The target is an AlpA family phage regulatory protein from Enterobacteriaceae, or possibly one domain of it.

Target sequence: MTPEFISLDQAAAHFGISRSSIYNARRWHRPLFPRPVSLSIDRKHEYRFAELSEFLQNVAGDLLAKANAKREAAK

Its site combines an arginine-rich helical stretch from Arg19 to Leu32, a loop from Phe33 to Tyr47, and a helical patch around Glu54 and Asn58.

The binder is an antibody Fv, starting from: VH: EVQLVESGGGLVKPGGSLKLSCAASGFRLRDYEMSWVRQSPEKRLEWVAEVDYDGDETYYPDTLTGRFTISRDNAKNTLYLEMTSLRSEDTAMYYCASNDPDETYWGQGTLVTVSA VL: DIVMTQSPSSLAVSVGEKVTMSCRSSQSLYLSYKNKIALAWFQQKPGQSPKMLIYWASNRASGVPDRFTGSGSGTDFTLTISSVQAEDLAVYYCKQDYFPPTFGGGTKLEIK

The two are predicted to dock like this:
């Protein structure tokens, strides 16, 4: 199931990678990092899943492939 | 009528500390990653700090790590820069600016002078 | 860090003349899969803060007159003012947006 909107914590869990890996990808590819959806002041930002997924697949694809292979092997 | 207004600059002795503020109006600061950029008396522009949308991650050039701390309070629509162990080469006009590659707001700057 | 080199450091032209200034990066600023270039141009008039003129190497920011044109790819970039006006007196900076972001040393434009 793919949500329309996702937090960075939820994205880390969804892709099977660390939160720090997402920030590292953002650090080294900052002009490509998507804008979040604006939420109330009391809430953490969420991102459109399609935009965040496109970013990670394009700048951290090897990391995502390794994470997916580990999950499949553990089945 | 988007506006960014820096404050807190002034004259300080080497080794001293200052905390700069940047108040945003006419837009929500939380919609932007934010940076501090300084301009030396020789007019060179230098990025000095960046903070993500939520204030969870901060970034600095290696030469400033440990001396400068950027933070934000989205509820108060305010960005901060805390500077410690100031040196004469930190003398500059300090601007707050939004970070987006295609939409950038800049403040008018606040002057920091570090002199014995 | 990516080094940004601007030339010339200064120049003087008459109103109505064409001006070309250059910016060179020490490595490519191409943003893969988005077909964008992580390069912006800023104008700083005397006594003012910098203002974005051009983003992604060639896109004019809102309110920027058509006489300003950004071009280039790879590592070599150009800002052109097709017919200089008196109000164009400023220092022009290029900036790259990779980490850490860096600025060129500036080109000062004077009006004769």
């Amino acid at each position: 199931m793919t949500p329309e909107f996702i937090s960075l914590d939820q994205a880390a869990a969804h892709f099977g990678i660390s939160r720090s890996s997402i920030y590292n990808a953002r650090r080294w590819h900052r002009p490509l990092f998507p804008r979040p959806v604006s939420l109330s002041i009391d809430r953490k930002h969420e991102y459109r899943f399609a935009e965040l997924s496109e970013f990670l697949q394009n700048v951290a694809g090897d990391l995502l492939a390794k994470a997916n292979a580990k999950r499949e092997a553990a089945k | 009528e988007v506006q960014l207004v820096e404050s807190g600059g002034g004259l300080v002795k080497p080794g001293g500390s200052l905390k700069l503020s940047c108040a945003a109006s006419g837009f929500r600061l939380r919609d932007y990653e934010m940076s501090w950029v300084r301009q030396s008396p020789e007019k060179r522009l230098e990025w000095v700090a960046e903070v993500d949308y939520d204030g969870d991650e901060t970034y600095y050039p290696d030469t400033l790590t440990g001396r400068f701390t950027i933070s934000r309070d989205n509820a108060k629509n305010t960005l901060y820069l805390e500077m410690t162990s100031l040196r004469s080469e930190d003398t500059a006009m300090y601007y707050c600016a939004s970070n987006d590659p295609d939409e950038t707001y800049w403040g008018q700057g606040t002057l920091v002078t570090v002199s014995a | 860090d990516i080094v940004m080199t601007q030339s010339p450091s200064s120049l003087a032209v008459s109103v109505g003349e064409k001006v070309t200034m250059s910016c060179r990066s020490s490595q490519s600023l191409y943003l893969s899969y988005k077909n964008k270039i992580a390069l912006a141009w800023f104008q700083q008039k005397p006594g003012q803060s910098p203002k974005m003129l051009i983003y992604w190497a060639s896109n004019r920011a809102s309110g920027v007159p058509d006489r300003f044109t950004g071009s280039g790819s790879g590592t070599d970039f150009t800002l052109t003012i097709s017919s200089v006006q008196a109000e164009d007196l400023a220092v022009y900076y290029c900036k790259q947006d990779y980490f850490p972001p860096t600025f060129g040393g500036g080109t000062k434009l004077e009006i004769k």

Binder residues are marked HC (heavy chain) or LC (light chain), numbered sequentially along each; unmarked residues are the target's. All structures and outcomes here are computed predictions, untested by experiment.

## Variant 1

The edits are proline in place of HC Arg30, asparagine in place of HC Tyr53 and arginine in place of HC Asp56. The old residues respectively hydrogen-bond to the Leu39–Arg43 loop backbone, pack against Pro36 and His45, and pair with Arg19 and Lys44.

Where these edits are made, predicted affinity falls steeply. No reliable pose emerges; lost loop contacts and a positive charge facing basic residues could both contribute.

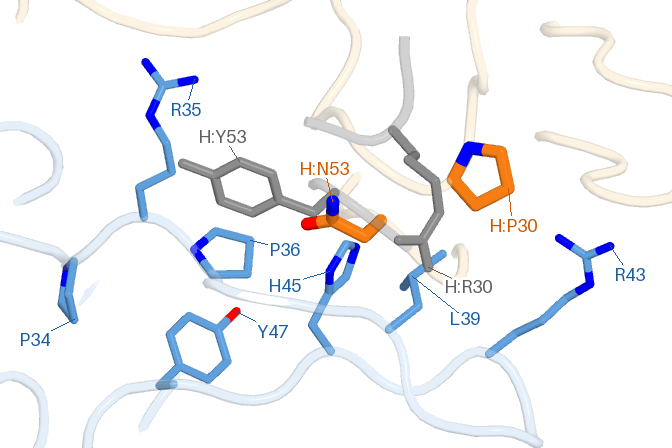
HC Arg30 to proline and HC Tyr53 to asparagine near Pro36, Leu39 and His45, with old side chains gray, new ones orange and target residues blue. Dashes in these pictures mark polar contacts in a single prediction; the discussion ignores those that don't recur across predictions.

## Variant 2

Glutamate replaces HC Asp54, which hydrogen-bonds to His45 and touches Lys44, and arginine replaces HC Pro101, which has no steady contact.

With these edits, affinity will probably stay put. HC Arg101 bonds to the backbone of Arg30, Pro31 and Phe33. HC Glu54 keeps His45, but HC Asp56 loses its Lys44 salt bridge, so gains and losses may cancel.

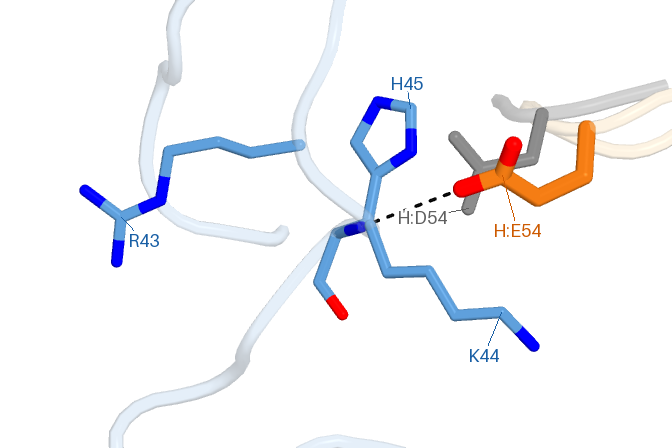
HC Asp54 to glutamate, beside Lys44 and His45.

## Variant 3

This variant has lysine in place of HC Arg30 and valine in place of HC Asp54, both contacting His45, plus tyrosine in place of LC Phe99, which lies against Arg27, Trp28 and Arg30.

Its predicted binding trails the parent sequence's. The tyrosine packs as before, but lysine drops the backbone bonds to Leu39 and Arg43, and valine only grazes His45. The weaker hold on the loop is the likely cost.

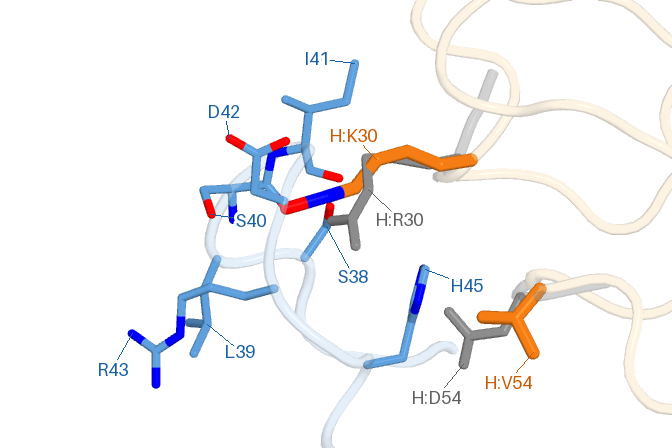
HC Arg30 to lysine and HC Asp54 to valine, near Ser40, Arg43 and His45.

## Variant 4

Leucine replaces HC Glu50, which pairs with Arg26 and Arg30; isoleucine replaces LC Leu31, which touches Pro31 and Leu32; and lysine replaces LC Pro101, which touches Arg30.

Introduced together, these edits impair modelled binding. Leucine cannot form the salt bridges, isoleucine misses Pro31, and lysine finds no steady partner. HC Glu33 picks up Arg30 while LC Asp97 releases it, probably leaving the arginines less well compensated.

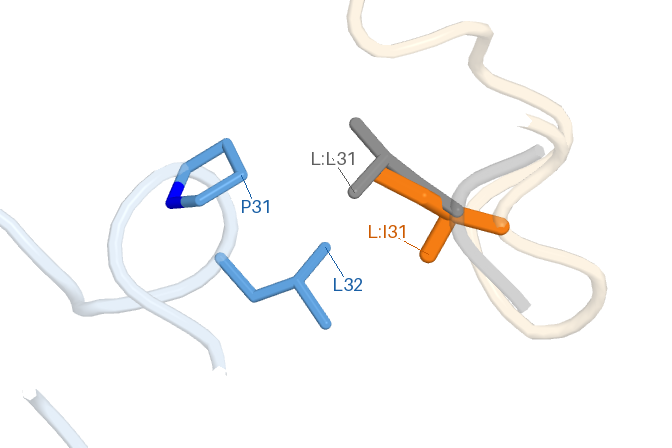
LC Leu31 to isoleucine, beside Pro31 and Leu32.

## Variant 5

Two edits recur: glutamate in place of HC Asp54, at Lys44 and His45, and tyrosine in place of LC Phe99, at Arg27, Trp28 and Arg30.

The pair looks binding-neutral in the prediction. Tyrosine adds a hydrogen bond to Arg27, while the salt bridge between HC Asp56 and Lys44 again disappears, suggesting that the longer acid disturbs its neighbour.

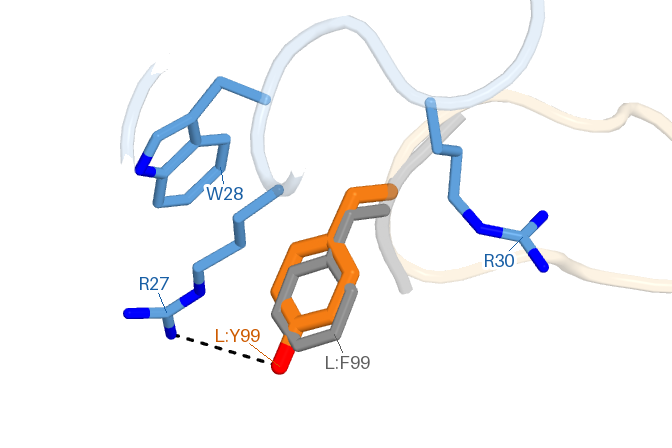
LC Phe99 to tyrosine, with Arg27, Trp28 and Arg30.

## Variant 6

Tyrosine replaces HC Asp54, the His45 partner. Leucines replace HC Glu57, which rests on Tyr23, and LC Tyr33, which spans Leu32, Glu54 and Asn58.

With these changes, predicted affinity drops sharply, and the model cannot place the binder with confidence. Three separate contact patches change at once, so the cause is unresolved.

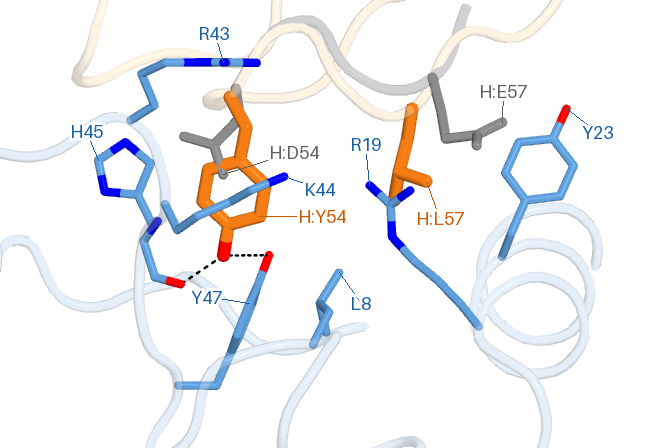
HC Asp54 to tyrosine and HC Glu57 to leucine, near Tyr23, Lys44 and His45.

## Variant 7

Asparagine replaces HC Tyr53 and glycine replaces HC Asp54, both contacting His45, while aspartate replaces LC Leu31, which covers Pro31 and Leu32.

Affinity is expected to decrease greatly, and no dependable pose is found. Plausibly, His45 loses two partners while a charge sits poorly against a nonpolar patch.

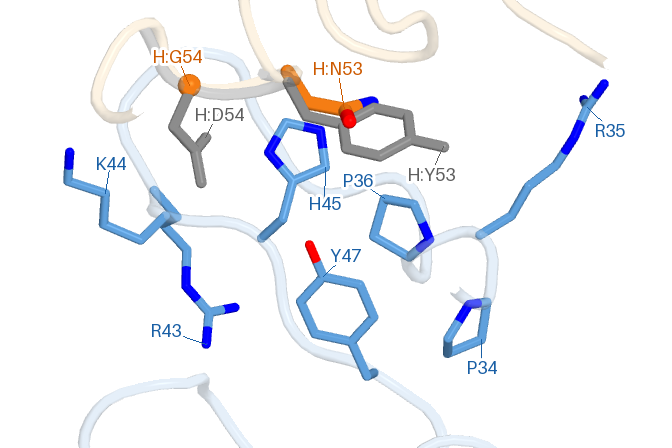
HC Tyr53 to asparagine and HC Asp54 to glycine, laid onto the parent's pose near Pro36 and His45.

## Variant 8

Arginine replaces HC Pro101, which lacks a steady contact; tyrosine replaces LC Phe99, against Arg27, Trp28 and Arg30; and glutamine replaces LC Pro101, against Arg30.

Predicted binding surpasses the parent's, and this becomes the parent sequence. HC Arg101 bonds to the Pro31 and Phe33 backbone, LC Tyr99 packs against Arg27 and Trp28, and LC Gln101 touches Arg30. The first two edits earlier appeared in neutral variants with HC Glu54, so either that glutamate masked a benefit or the glutamine matters.

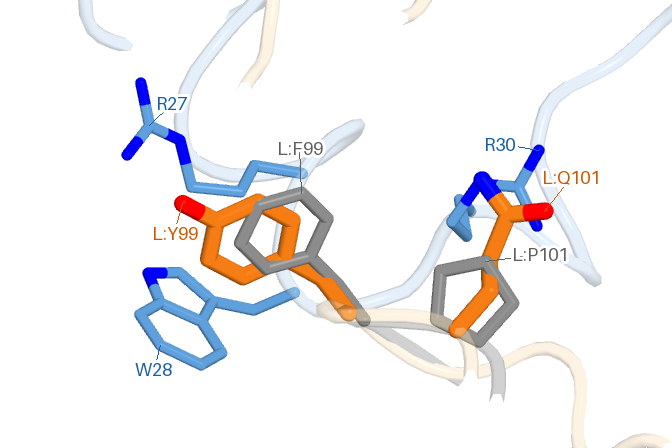
LC Phe99 to tyrosine and LC Pro101 to glutamine, with Arg27, Trp28 and Arg30.

## Variant 9

Lysines replace HC Glu50, paired with Arg26 and Arg30, and LC Asp97, paired with Arg30. Aspartate replaces HC Glu57, beside Tyr23.

These edits severely impair modelled binding, leaving no trustworthy pose. Two charge reversals facing Arg30 presumably turn attraction into repulsion.

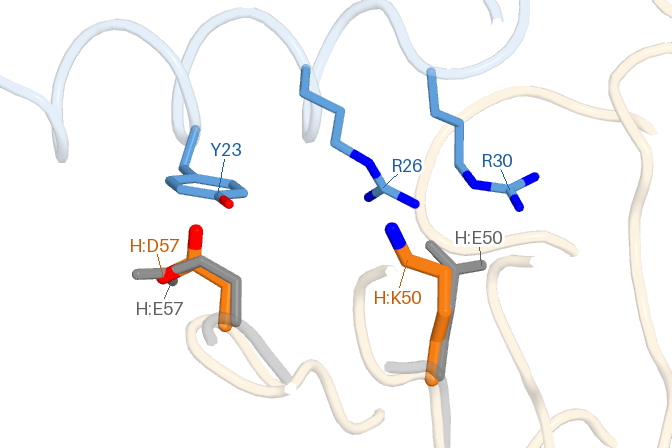
HC Glu50 to lysine and HC Glu57 to aspartate, laid onto the parent's pose near Tyr23, Arg26 and Arg30.

## Variant 10

Lysine replaces HC Tyr53, which packs against Pro36 and His45, and tryptophan replaces HC Asp54, which bonds to His45.

The prediction is that this pair hurts binding. Lysine reaches the Val37 backbone and tryptophan settles against Asp42, Arg43 and Glu46, but neither holds His45. HC Arg30 also loses backbone bonds, suggesting a poorer fit to the loop.

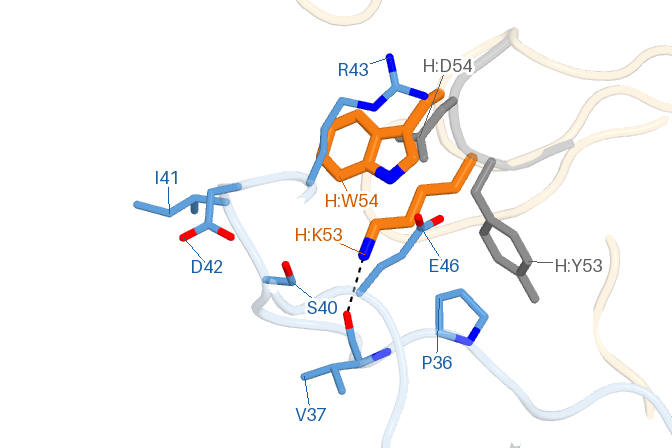
HC Tyr53 to lysine and HC Asp54 to tryptophan, near Pro36, Arg43 and Glu46.

## Variant 11

Phenylalanine replaces HC Tyr32, which has no steady contact; glutamine replaces HC Glu57, on Tyr23; and aspartate replaces HC Tyr59, on Arg26 and Arg27.

Here predicted affinity climbs, and all three edits enter the parent sequence. Glutamine stays on Tyr23 and phenylalanine remains uninvolved. A new salt bridge from HC Asp59 to Arg27 is the likeliest explanation, though it is not tested alone.

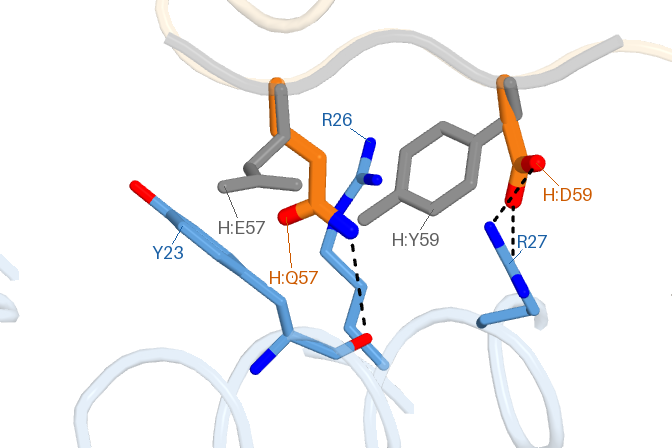
HC Tyr59 to aspartate and HC Glu57 to glutamine, with Tyr23, Arg26 and Arg27.

## Variant 12

Leucine replaces HC Glu33, paired with Arg26; threonine replaces HC Arg101, bonded to the Phe33 backbone; and asparagine replaces LC Ser32, which has no steady partner.

Affinity will probably decrease markedly, and the pose becomes uncertain. Removing another acid from the arginine cluster is a plausible cause, although the other edits may contribute.

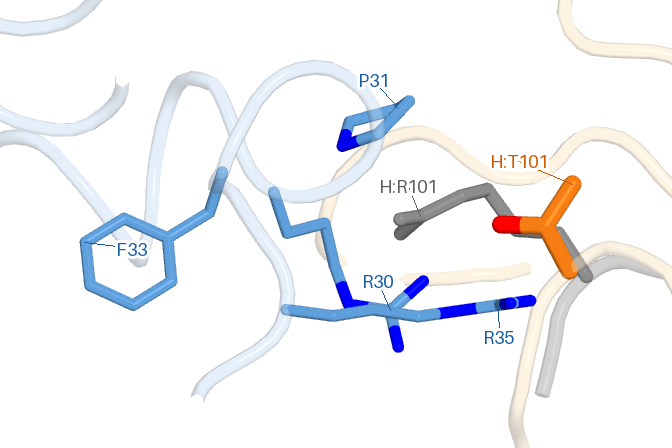
HC Arg101 to threonine, laid onto the parent's pose near Pro31, Phe33 and Arg35.

## Variant 13

Glutamate replaces HC Arg30, which grips the loop from Ser38 to His45; leucine replaces HC Tyr53, on Pro36 and His45; and serine replaces LC Leu31, on Pro31 and Leu32.

Modelled binding falls behind the parent's. Leucine preserves the packing, but glutamate keeps only its main-chain bond to His45, and serine misses Pro31. HC Glu50 also loses Arg26. New light-chain contacts with Phe55 apparently cannot compensate.

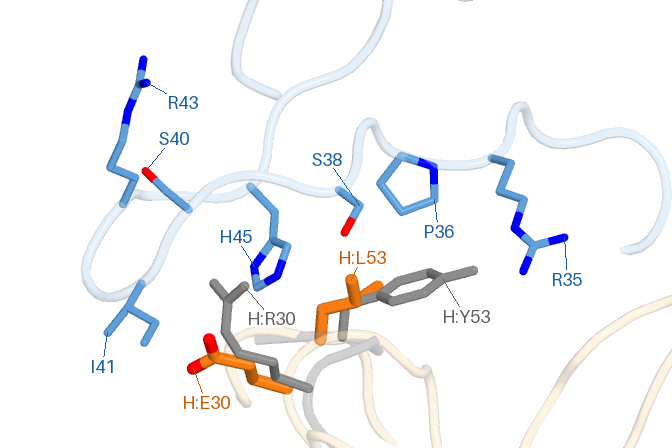
HC Arg30 to glutamate and HC Tyr53 to leucine, near Pro36, Ile41 and His45.

## Variant 14

Tyrosine replaces HC Arg101, which bonds to the Phe33 backbone and lies near Arg35, and glutamine replaces HC Asp102, which pairs with Arg35.

Together they have little effect on predicted binding. Neither new residue holds a steady contact. Relief of repulsion near Arg35 may offset the lost bonds, or these positions may simply contribute little.

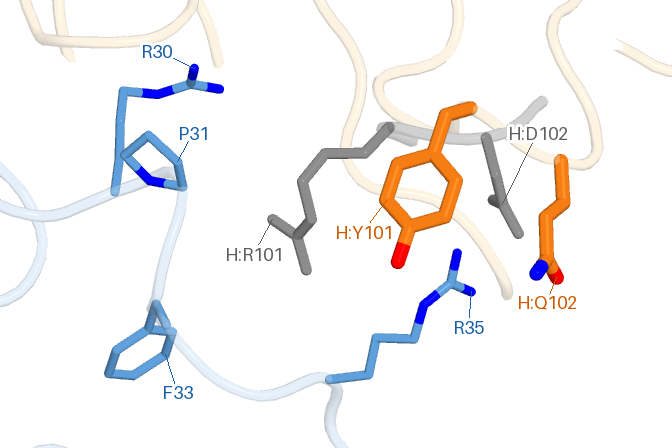
HC Arg101 to tyrosine and HC Asp102 to glutamine, near Phe33 and Arg35.

## Variant 15

Tyrosine replaces HC Arg30, which bonds to Ser38 and the loop backbone and touches Ile41 and His45. Glutamate replaces HC Asp102, the partner of Arg35.

These edits appear to help binding in the model, and both join the parent sequence. The ring packs against Leu39, Ile41 and His45, and the bond to the Arg43 backbone survives. HC Arg28 gains bonds to Ser38 and Leu39, and HC Gln57 to Arg26. Since glutamate has no steady contact, tyrosine is the likelier contributor.

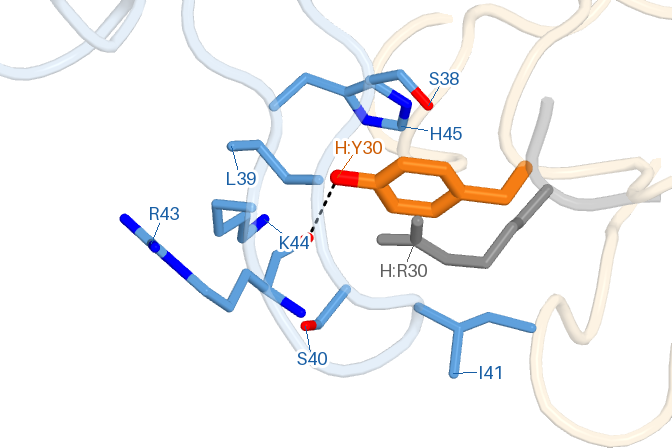
HC Arg30 to tyrosine, with Leu39, Ile41, Arg43 and His45.

## Variant 16

Alanines replace HC Arg101, now bonded to the Arg30 and Pro31 backbone, and LC Tyr99, which covers Arg27 and Trp28.

With both side chains trimmed, predicted affinity slips. The alanines touch only Pro31 and Trp28 respectively, and HC Gln57 loses its hydrogen bonds. Because HC Arg101 was replaceable in variant 14, the missing ring is the stronger suspect.

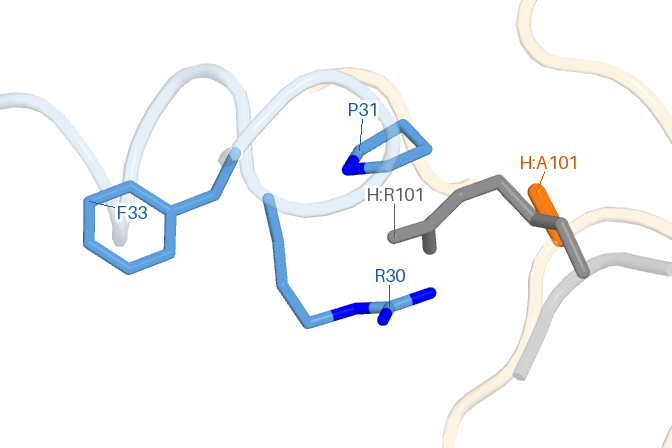
HC Arg101 to alanine, near Arg30, Pro31 and Phe33.

## Variant 17

Arginine returns in place of HC Tyr30, which packs against Leu39, Ile41 and His45. Glutamate replaces HC Asp54, at His45, and aspartate replaces HC Asn99, which only brushes Arg30.

Affinity is expected to decrease. HC Asp99 pairs with Arg30 and the arginine regains its backbone bonds, but packing against Leu39 goes, as does the salt bridge from HC Asp56 to Lys44. This fits a preference for tyrosine at HC 30 without isolating it.

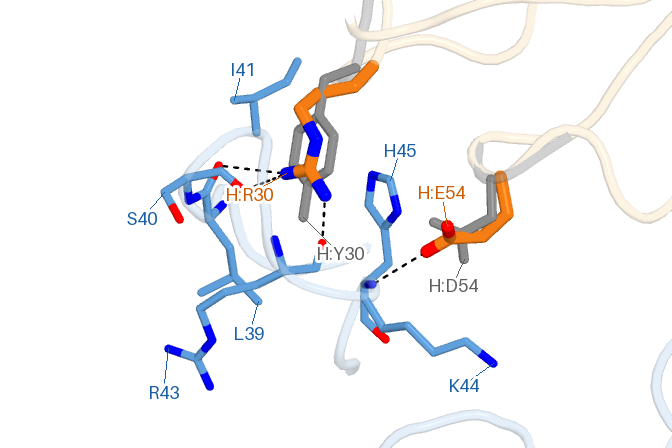
HC Tyr30 to arginine and HC Asp54 to glutamate, near Leu39, Lys44 and His45.

## What the target favors

The best design is variant 15, which also carries the edits of variants 8 and 11. It has a confidently modelled interface and is predicted to bind far better than the start.

Its sequence is: VH: EVQLVESGGGLVKPGGSLKLSCAASGFRLYDFEMSWVRQSPEKRLEWVAEVDYDGDQTDYPDTLTGRFTISRDNAKNTLYLEMTSLRSEDTAMYYCASNDREETYWGQGTLVTVSA VL: DIVMTQSPSSLAVSVGEKVTMSCRSSQSLYLSYKNKIALAWFQQKPGQSPKMLIYWASNRASGVPDRFTGSGSGTDFTLTISSVQAEDLAVYYCKQDYYPQTFGGGTKLEIK

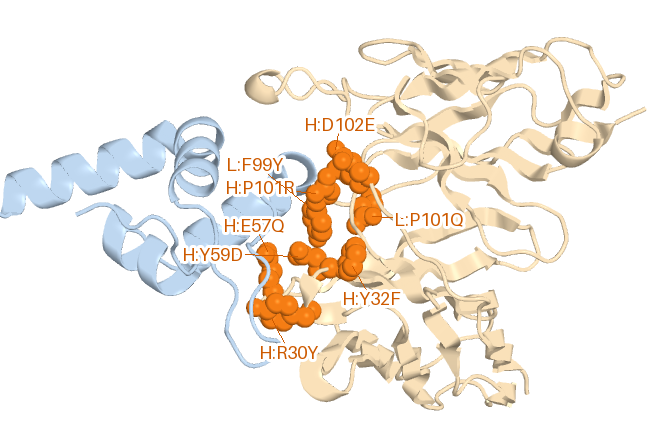
The final complex, with the target pale blue, the binder pale orange and side chains that differ from the start as orange spheres.

The predictions favor acids facing the target's basic residues: HC Glu33 and HC Glu50 at Arg26 and Arg30, LC Asp97 at Arg30, HC Asp59 at Arg27, and HC Asp56 at Arg19 and Lys44. HC Asp100 covers Arg35, while HC 101 and HC 102 seem more tolerant.

The loop appears to prefer tyrosine at HC 30, with HC Tyr53 against Pro36 and a short acid at HC 54 bonding to His45. On the light chain, the models favor an aromatic at LC 99 over Arg27 and Trp28, and LC Leu31 and LC Tyr33 around Pro31 and Leu32.

Although the edits were only tested in combination, the predictions argue against reversing or removing the acids at Arg26 and Arg30, giving up the hydrogen bonds to His45, and putting small polar residues against Pro31 and Leu32.